# Mutating a minibinder against a Helicobacter Sua5/YciO/YrdC/YwlC family protein

The starting design is an 87-residue minibinder that lies against a strand of its target, a Sua5/YciO/YrdC/YwlC family protein from Helicobacter. Every structure and outcome here is computed, not measured.

Target: MALVYLVQSDTTIGLLSKDSEKLNALKGRPKNQSVLIESADFSTLKSLVRAPNAFKNLIRRSAKTTFIYPNSKAVRVIRGRHGDFLNRFKTLYSTSANLTQCAYDKEIASNLADVIVSDERGLFESSSSKIFRLYKDKKVRIR

Starting design: SPEEIAEDNGDTLIIMVKTENGWLVFEHKKKKMKPFNKLFDEMIKLNRKYDKLLEEASEEEREKIEEEMSKEYSKVFDKIVELMKKQ

Computed backbone of the complex, before any changes:
Amino acid sequence: MALVYLVQSDTTIGLLSKDSEKLNALKGRPKNQSVLIESADFSTLKSLVRAPNAFKNLIRRSAKTTFIYPNSKAVRVIRGRHGDFLNRFKTLYSTSANLTQCAYDKEIASNLADVIVSDERGLFESSSSKIFRLYKDKKVRIR
Amino acid sequence: SPEEIAEDNGDTLIIMVKTENGWLVFEHKKKKMKPFNKLFDEMIKLNRKYDKLLEEASEEEREKIEEEMSKEYSKVFDKIVELMKKQ
Repeated sequence: MALVYLVQSDTTIGLLSKDSEKLNALKGRPKNQSVLIESADFSTLKSLVRAPNAFKNLIRRSAKTTFIYPNSKAVRVIRGRHGDFLNRFKTLYSTSANLTQCAYDKEIASNLADVIVSDERGLFESSSSKIFRLYKDKKVRIR
Repeated sequence: SPEEIAEDNGDTLIIMVKTENGWLVFEHKKKKMKPFNKLFDEMIKLNRKYDKLLEEASEEEREKIEEEMSKEYSKVFDKIVELMKKQ
């Protein structure tokens, strides 16, 4: 089984892994439930999805934003300090660092992960990303 | 190397990696506490059980299977929360 990392992302503290099934299991979700993908850069994003031409500039310029692409993958391109971690993997699945329907708790989150990853920012709950669903020529705000 | 420092303190392996923007600190747990390991293993086993059931389910059966899955997950989730309160 792949490792689960507890790490401060670009938005909030999260649980990240190469193994989406493990993340879903920890959250009490079906194995095949879609899990956010964090992508290290736009080049990596292009290997995961076909970004609609109408929105490529929006995607390149957006920070702290998740897009759901026509192939149904939810991807956030990572910027800033979290990139120093994520660049080593290119992609990781990502979910919030709390038990389902519970508030974030540092002790619980630490026990869910195999590895705790920290930097000068520290580890704390913060705002979640914006979410938009992208179609060929339409953008719909989800959150 | 001056860019990586490793320290073993018994229960964890700490690896510090220097990046252009500062240090990253990785705390690798060598062992998790036994009670949590069993509960997390139960979660994974339930996930595998219901993945098989959902893969084989007809569209009519799916809702019932998902309801049963939710109930079983909630039982294990409640045990995890209870164990956390005892720590």

The binder's third strand pairs with the target through backbone hydrogen bonds, joining binder Val25, Glu27 and Lys29 to target Ser118, Ile116 and Asp114, respectively. Alongside, binder Leu24, Phe26 and His28 cover a hydrophobic patch formed by target Phe85, Val115 and Val117. The preceding binder loop meets target Arg81 and Asp84, while the binder's helices make scattered contacts elsewhere.

## G22E and L24P

Binder Gly22, in that loop, grazes target Arg81, and Leu24 rests against target Asp84 and Phe85. Judged against the running best, here the starting design, this mutant is predicted to bind far more weakly. It has no reliable placement on the target. Proline lacks a backbone NH and may distort the pairing strand, though losing a flexible glycine could also matter.

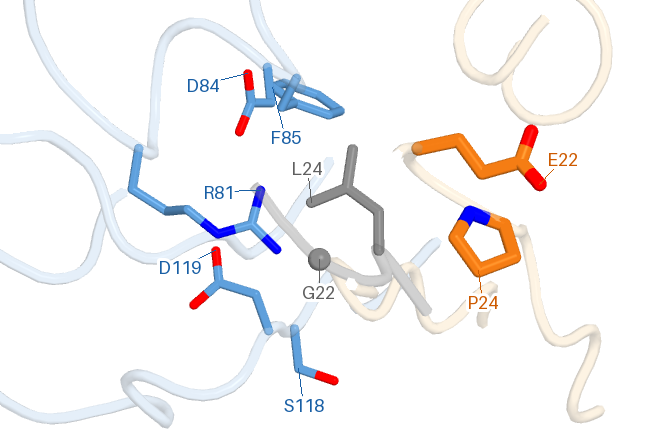
L24P and G22E laid onto the earlier pose near target Arg81, Asp84 and Phe85, with old side chains gray, new ones orange and target residues blue. The close-ups each come from a single predicted structure, whose polar contacts are dashed; a bond that most other predictions lack is treated as absent in the text.

## V17I and K29E

Binder Val17, in the second strand, brushes target Arg88, while Lys29 hydrogen-bonds to the backbone of target Ser110 and Asp114. With these mutations, the binder's predicted hold loosens. No dependable pose emerges. Glutamate may be repelled by target Asp114, but its effect is not separated from that of V17I.

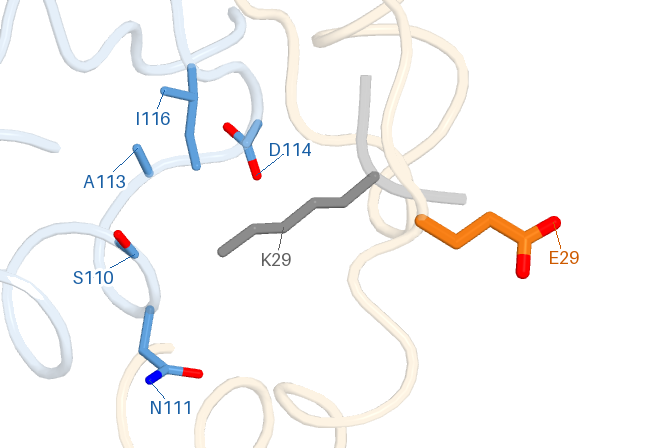
K29E laid onto the earlier pose beside target Ser110 and Asp114.

## T19R and M43W

Binder loop residue Thr19 hydrogen-bonds to target Arg81 and touches Asp84; Met43, in the first helix, meets target Leu26. In silico, the pair should lower affinity. The binder's position becomes uncertain, perhaps because arginine repels target Arg81 or tryptophan is too bulky.

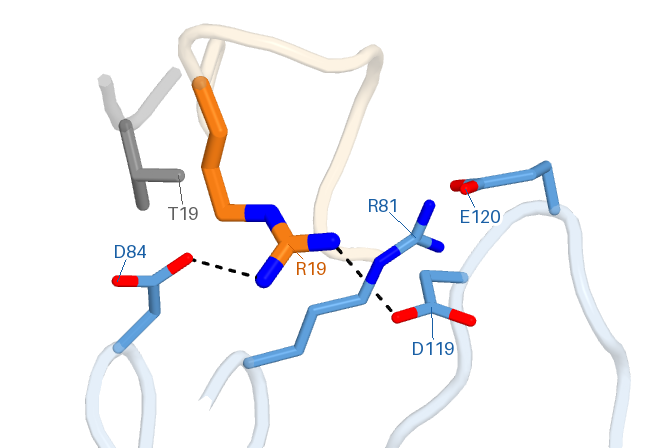
T19R with target Arg81 and Asp84.

## E27L and K29E

Here mutations at binder Glu27 and Lys29, backbone partners of target Ile116 and Asp114, are examined. Predicted binding is diminished, and the complex is again poorly defined. Both mutants containing K29E fare alike, which suggests, without isolating it, that negative charge is unwelcome near target Asp114.

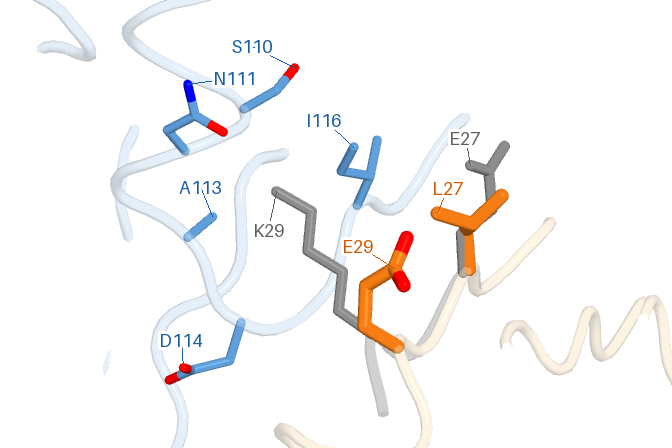
E27L and K29E with target Ser110, Asp114 and Ile116.

## L24K

Lysine replaces binder Leu24, the strand residue against target Asp84 and Phe85. Relative to the running best, it confers little change in predicted binding and is not kept. Lys24 has no lasting target contact and the binder sits differently, so the tie does not show that lysine suits the original site.

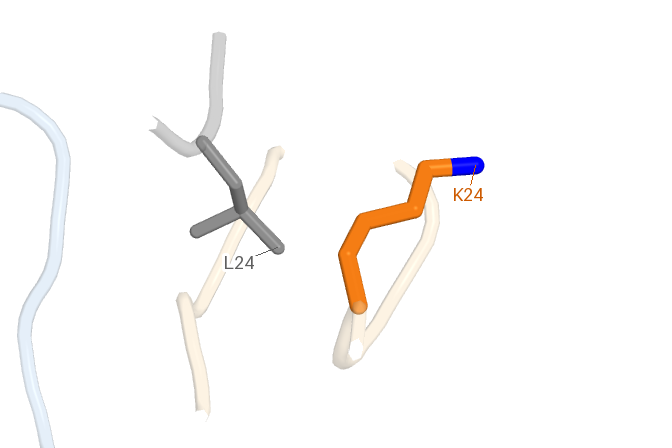
L24K, with the old binder laid onto the new pose and no target residue close enough to draw.

## M84F

Binder Met84, in the second helix, leans on target Ile108. With M84F, the modelled hold is essentially unchanged, and methionine stays. Phe84 finds no consistent partner, and binder Phe36 and Asn47 lose touch with target Asn111 and Ala25. These helix contacts probably contribute little.

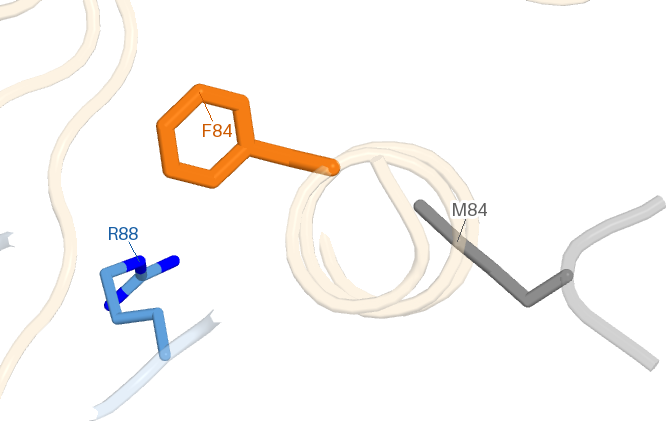
M84F near target Arg88, with the old binder laid onto the new pose.

## V17P and K32Y

Binder Val17 lightly touches target Arg88, and loop residue Lys32 forms a salt bridge with target Asp114. By computation, these mutations should lower affinity. The mutant cannot be placed with confidence. Proline may disrupt the second strand, and neutral tyrosine cannot form the salt bridge; either could be responsible.

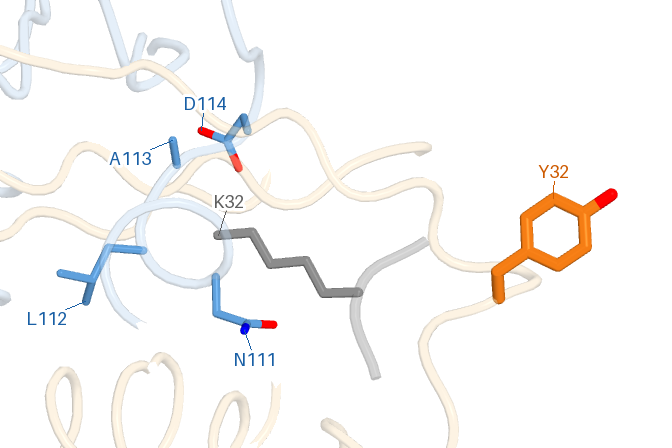
K32Y laid onto the earlier pose near target Asn111 and Asp114.

## T12S and E55K

This mutant alters binder Thr12, in the second strand, and Glu55, in the first helix, neither in regular contact with the target. Predicted binding is enhanced, and it becomes the running best. The new residues also stay off the interface, while binder Glu27 now nestles against target Ile116 and binder Asn47 leaves target Ala25. Any benefit seems indirect and cannot be assigned to either mutation.

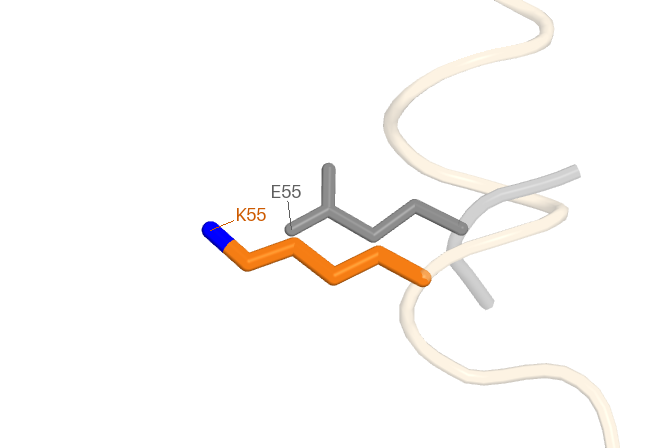
E55K, with no target residue close enough to draw.

## I5L and H28F

Binder Ile5, in the first strand, has no stable target contact, whereas His28 lies against target Val115. Judged against the running best, the pair confers greatly improved predicted binding, and both are carried forward.

Leu5 remains off the interface and Phe28 still covers target Val115, which binder Phe26 relinquishes. Binder Thr19 gains a hydrogen bond to target Asp84, and binder Lys29 settles against target Ala113 and Asp114. A nonpolar ring plausibly suits valine better than polar histidine does, although I5L may contribute.

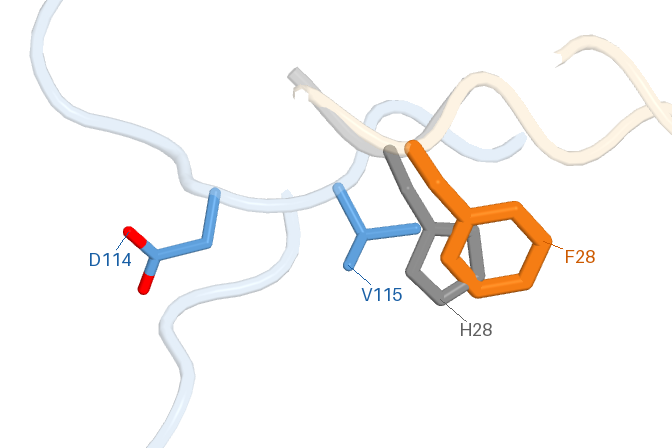
H28F with target Asp114 and Val115.

## V25L and K29N

Binder Val25 pairs with target Ser118; binder Lys29 pairs with target Asp114 and hydrogen-bonds to the backbone of Ser110 and Ala113. With these mutations, the predicted hold is about the same, and neither is kept. Asn29 loses the bonds to Ser110 and Ala113, but both new residues preserve the backbone pairing, which may explain the tolerance.

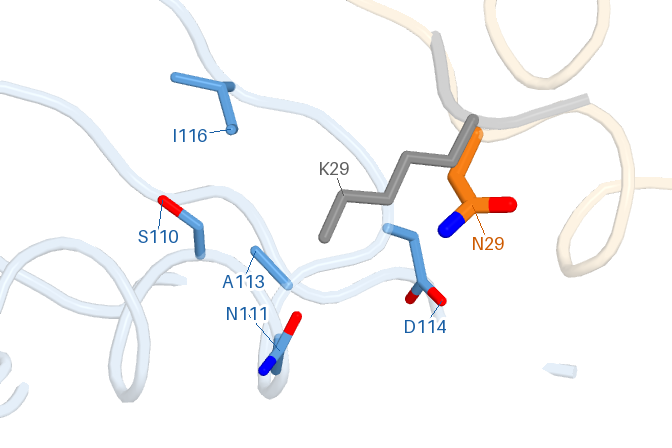
K29N with target Ser110, Ala113 and Asp114.

## F28R

Arginine replaces binder Phe28 over target Val115. In silico, this should sharply lower affinity. Arg28 still reaches the valine, but the pose shifts: binder Glu27 no longer rests against target Ile116, and binder Lys29 loses its bonds to target Ser110 and Ala113. Binder Phe26 regains Val115. This lone mutation suggests that the hydrophobic patch accommodates a charge at position 28 poorly.

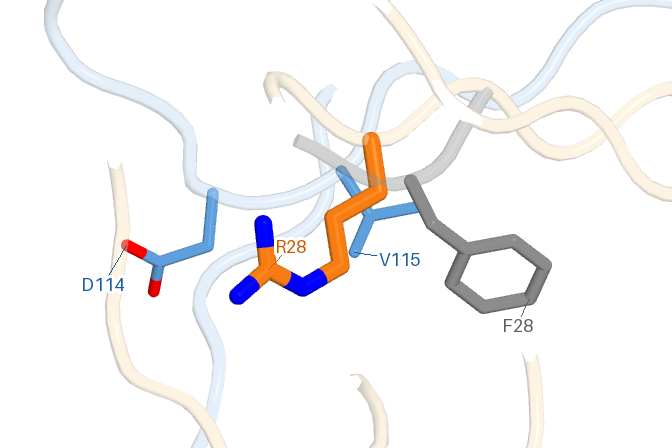
F28R with target Asp114 and Val115.

## P35N and K85R

Here the helices change. Binder Pro35 has no regular target partner, while Lys85 hydrogen-bonds to target Lys18 and Arg88 and lies along Arg88 and Phe89. Predicted binding is greatly diminished. Asn35 stays off the target and Arg85 moves to target Leu3. New salt bridges to target Asp114 and Arg88 apparently cannot compensate. Losing the lysine's contacts may be costly, as may removing proline from the first helix.

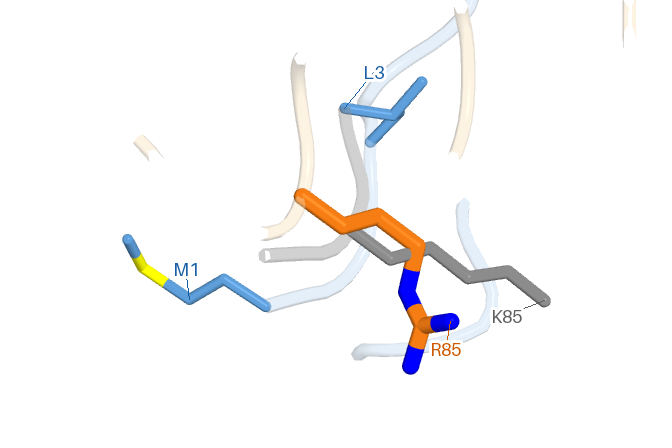
K85R near target Met1 and Leu3, with the old binder laid onto the new pose.

## E3N

Binder Glu3 sits in the N-terminal loop without a persistent target contact. Compared with the running best, E3N confers improved predicted binding and is carried forward. Asn3 has no such contact either, so the interface does not explain the gain.

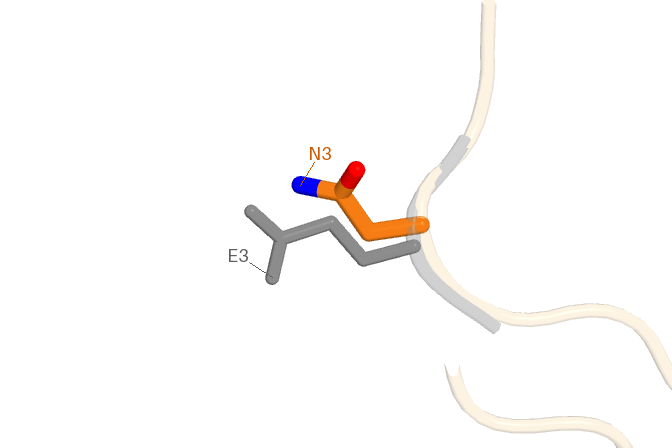
E3N, with no target residue close enough to draw.

## L24V and F36Y

Binder Leu24 now touches target Asp84, Phe85 and Val117, and Phe36, in the first helix, touches target Leu3. With these mutations, the computed hold hardly changes, and the running best stands. The shorter Val24 only skims the target, Tyr36 keeps Leu3, and binder Val81 reaches target Arg88. Small losses and gains may cancel.

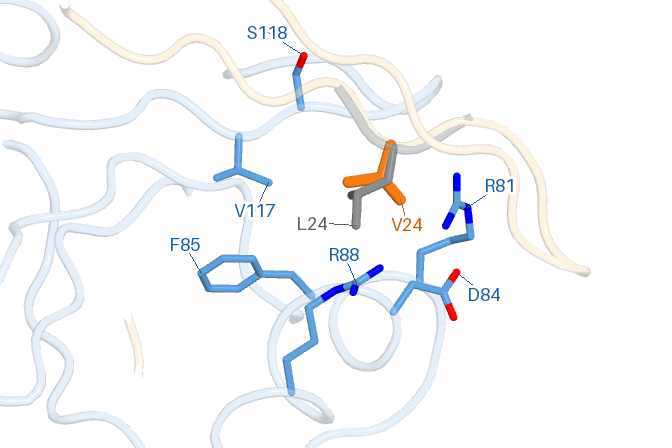
L24V with target Asp84, Phe85 and Val117.

## T19Y and K29S

Binder Thr19 hydrogen-bonds to target Asp84, and Lys29 to the backbone of target Ser110, Ala113 and Asp114. In silico, this pair should lower affinity. Tyr19 touches Asp84 without the hydrogen bond, and Ser29 retains only its backbone pairing. Since Asn29 shed the same bonds with little effect, the loss at position 19 may matter more, though neither mutation is isolated.

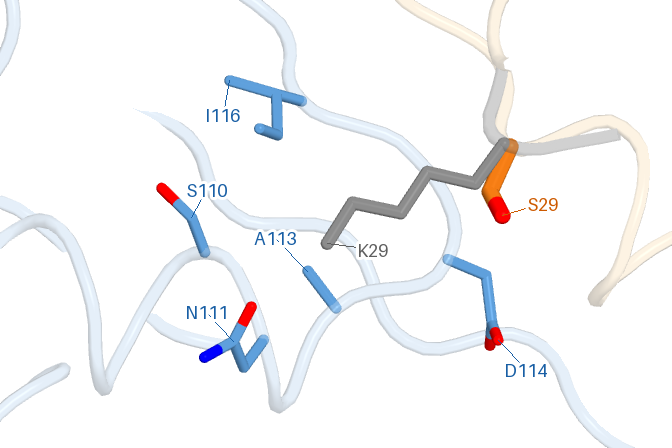
K29S with target Ser110, Ala113 and Asp114.

## L24F and F36K

This mutant enlarges binder Leu24, against target Asp84, Phe85 and Val117, and replaces binder Phe36, against target Leu3. Predicted binding is much diminished. The pose shifts, Phe24 trades Val117 for target Arg81 and Asp119, Lys36 leaves Leu3, and binder Thr19 loses its bond to Asp84. The ring may be too large for its site, or lysine a poor partner for leucine.

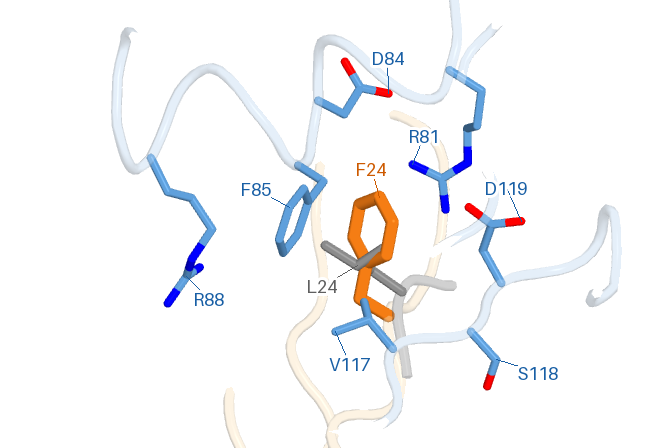
L24F with target Arg81, Asp84, Phe85 and Asp119.

## E27D and K86A

Binder Glu27 pairs with and leans on target Ile116, while Lys86, in the second helix, grazes target Lys18. Against the running best, these mutations confer no appreciable change in predicted binding and are not kept. Both new residues preserve those contacts, suggesting that side-chain length at position 27 matters less than backbone pairing.

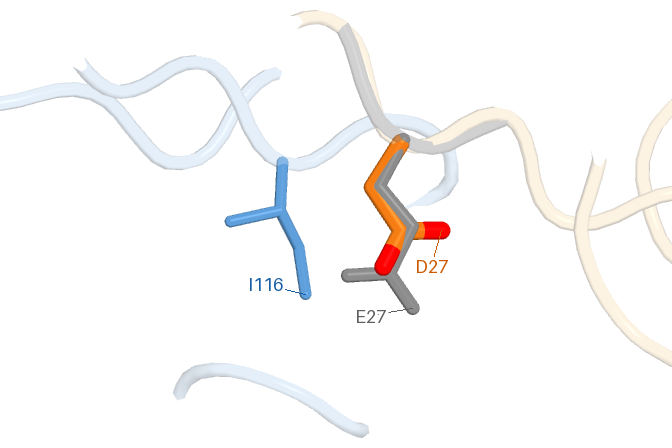
E27D with target Ile116.

## W23E and F26N

In the binder's third strand, Trp23 hydrogen-bonds through its backbone to target Arg81, and Phe26 covers target Phe85 and Val117. With these mutations, the predicted hold loosens greatly. No trustworthy pose remains. Exchanging both aromatic residues for polar ones probably uncovers the hydrophobic patch and may destabilize the binder itself.

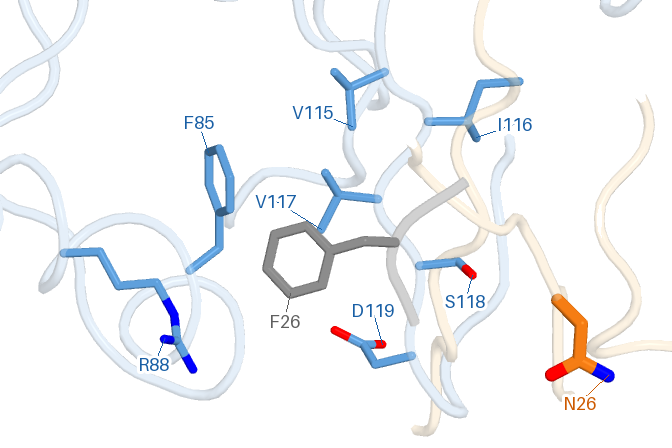
F26N laid onto the earlier pose near target Phe85, Val115 and Val117.

## The resulting design

The best design overall carries E3N, I5L, T12S, H28F and E55K. Its interface is confidently modelled, and it is predicted to bind far better than the start.

Final design: SPNELAEDNGDSLIIMVKTENGWLVFEFKKKKMKPFNKLFDEMIKLNRKYDKLLKEASEEEREKIEEEMSKEYSKVFDKIVELMKKQ

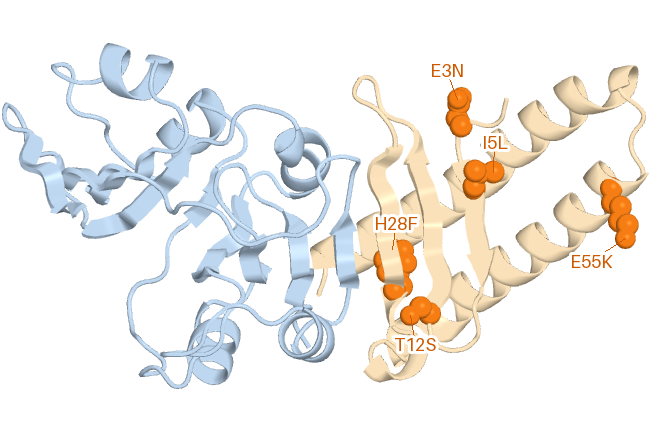
The final complex, with the target pale blue, the binder pale orange and side chains that differ from the start as orange spheres.

## What this target wants from a binder

The predictions favor an intact binder strand whose positions 25, 27 and 29 pair with target Ser118, Ile116 and Asp114. Over target Phe85, Val115 and Val117, they favor nonpolar side chains: a medium-sized one at binder position 24 in this pose, and phenylalanine at 26 and 28.

At the edges, they favor a small hydrogen-bonding residue at binder position 19 for target Asp84, and lysine at 32 with lysine or asparagine at 29 near target Asp114. Binder Phe36 and Lys85 extend the interface to target Leu3, Arg88 and Phe89. Mutations away from the interface can also help, for reasons the contacts leave unclear.

The clearest thing to avoid is arginine at binder position 28. Paired mutations argue, less directly, against proline in the strands, negative charge at 29, bulky residues at 19 or 24, polar replacements for Trp23 and Phe26, and disturbing the contacts of Phe36 or Lys85.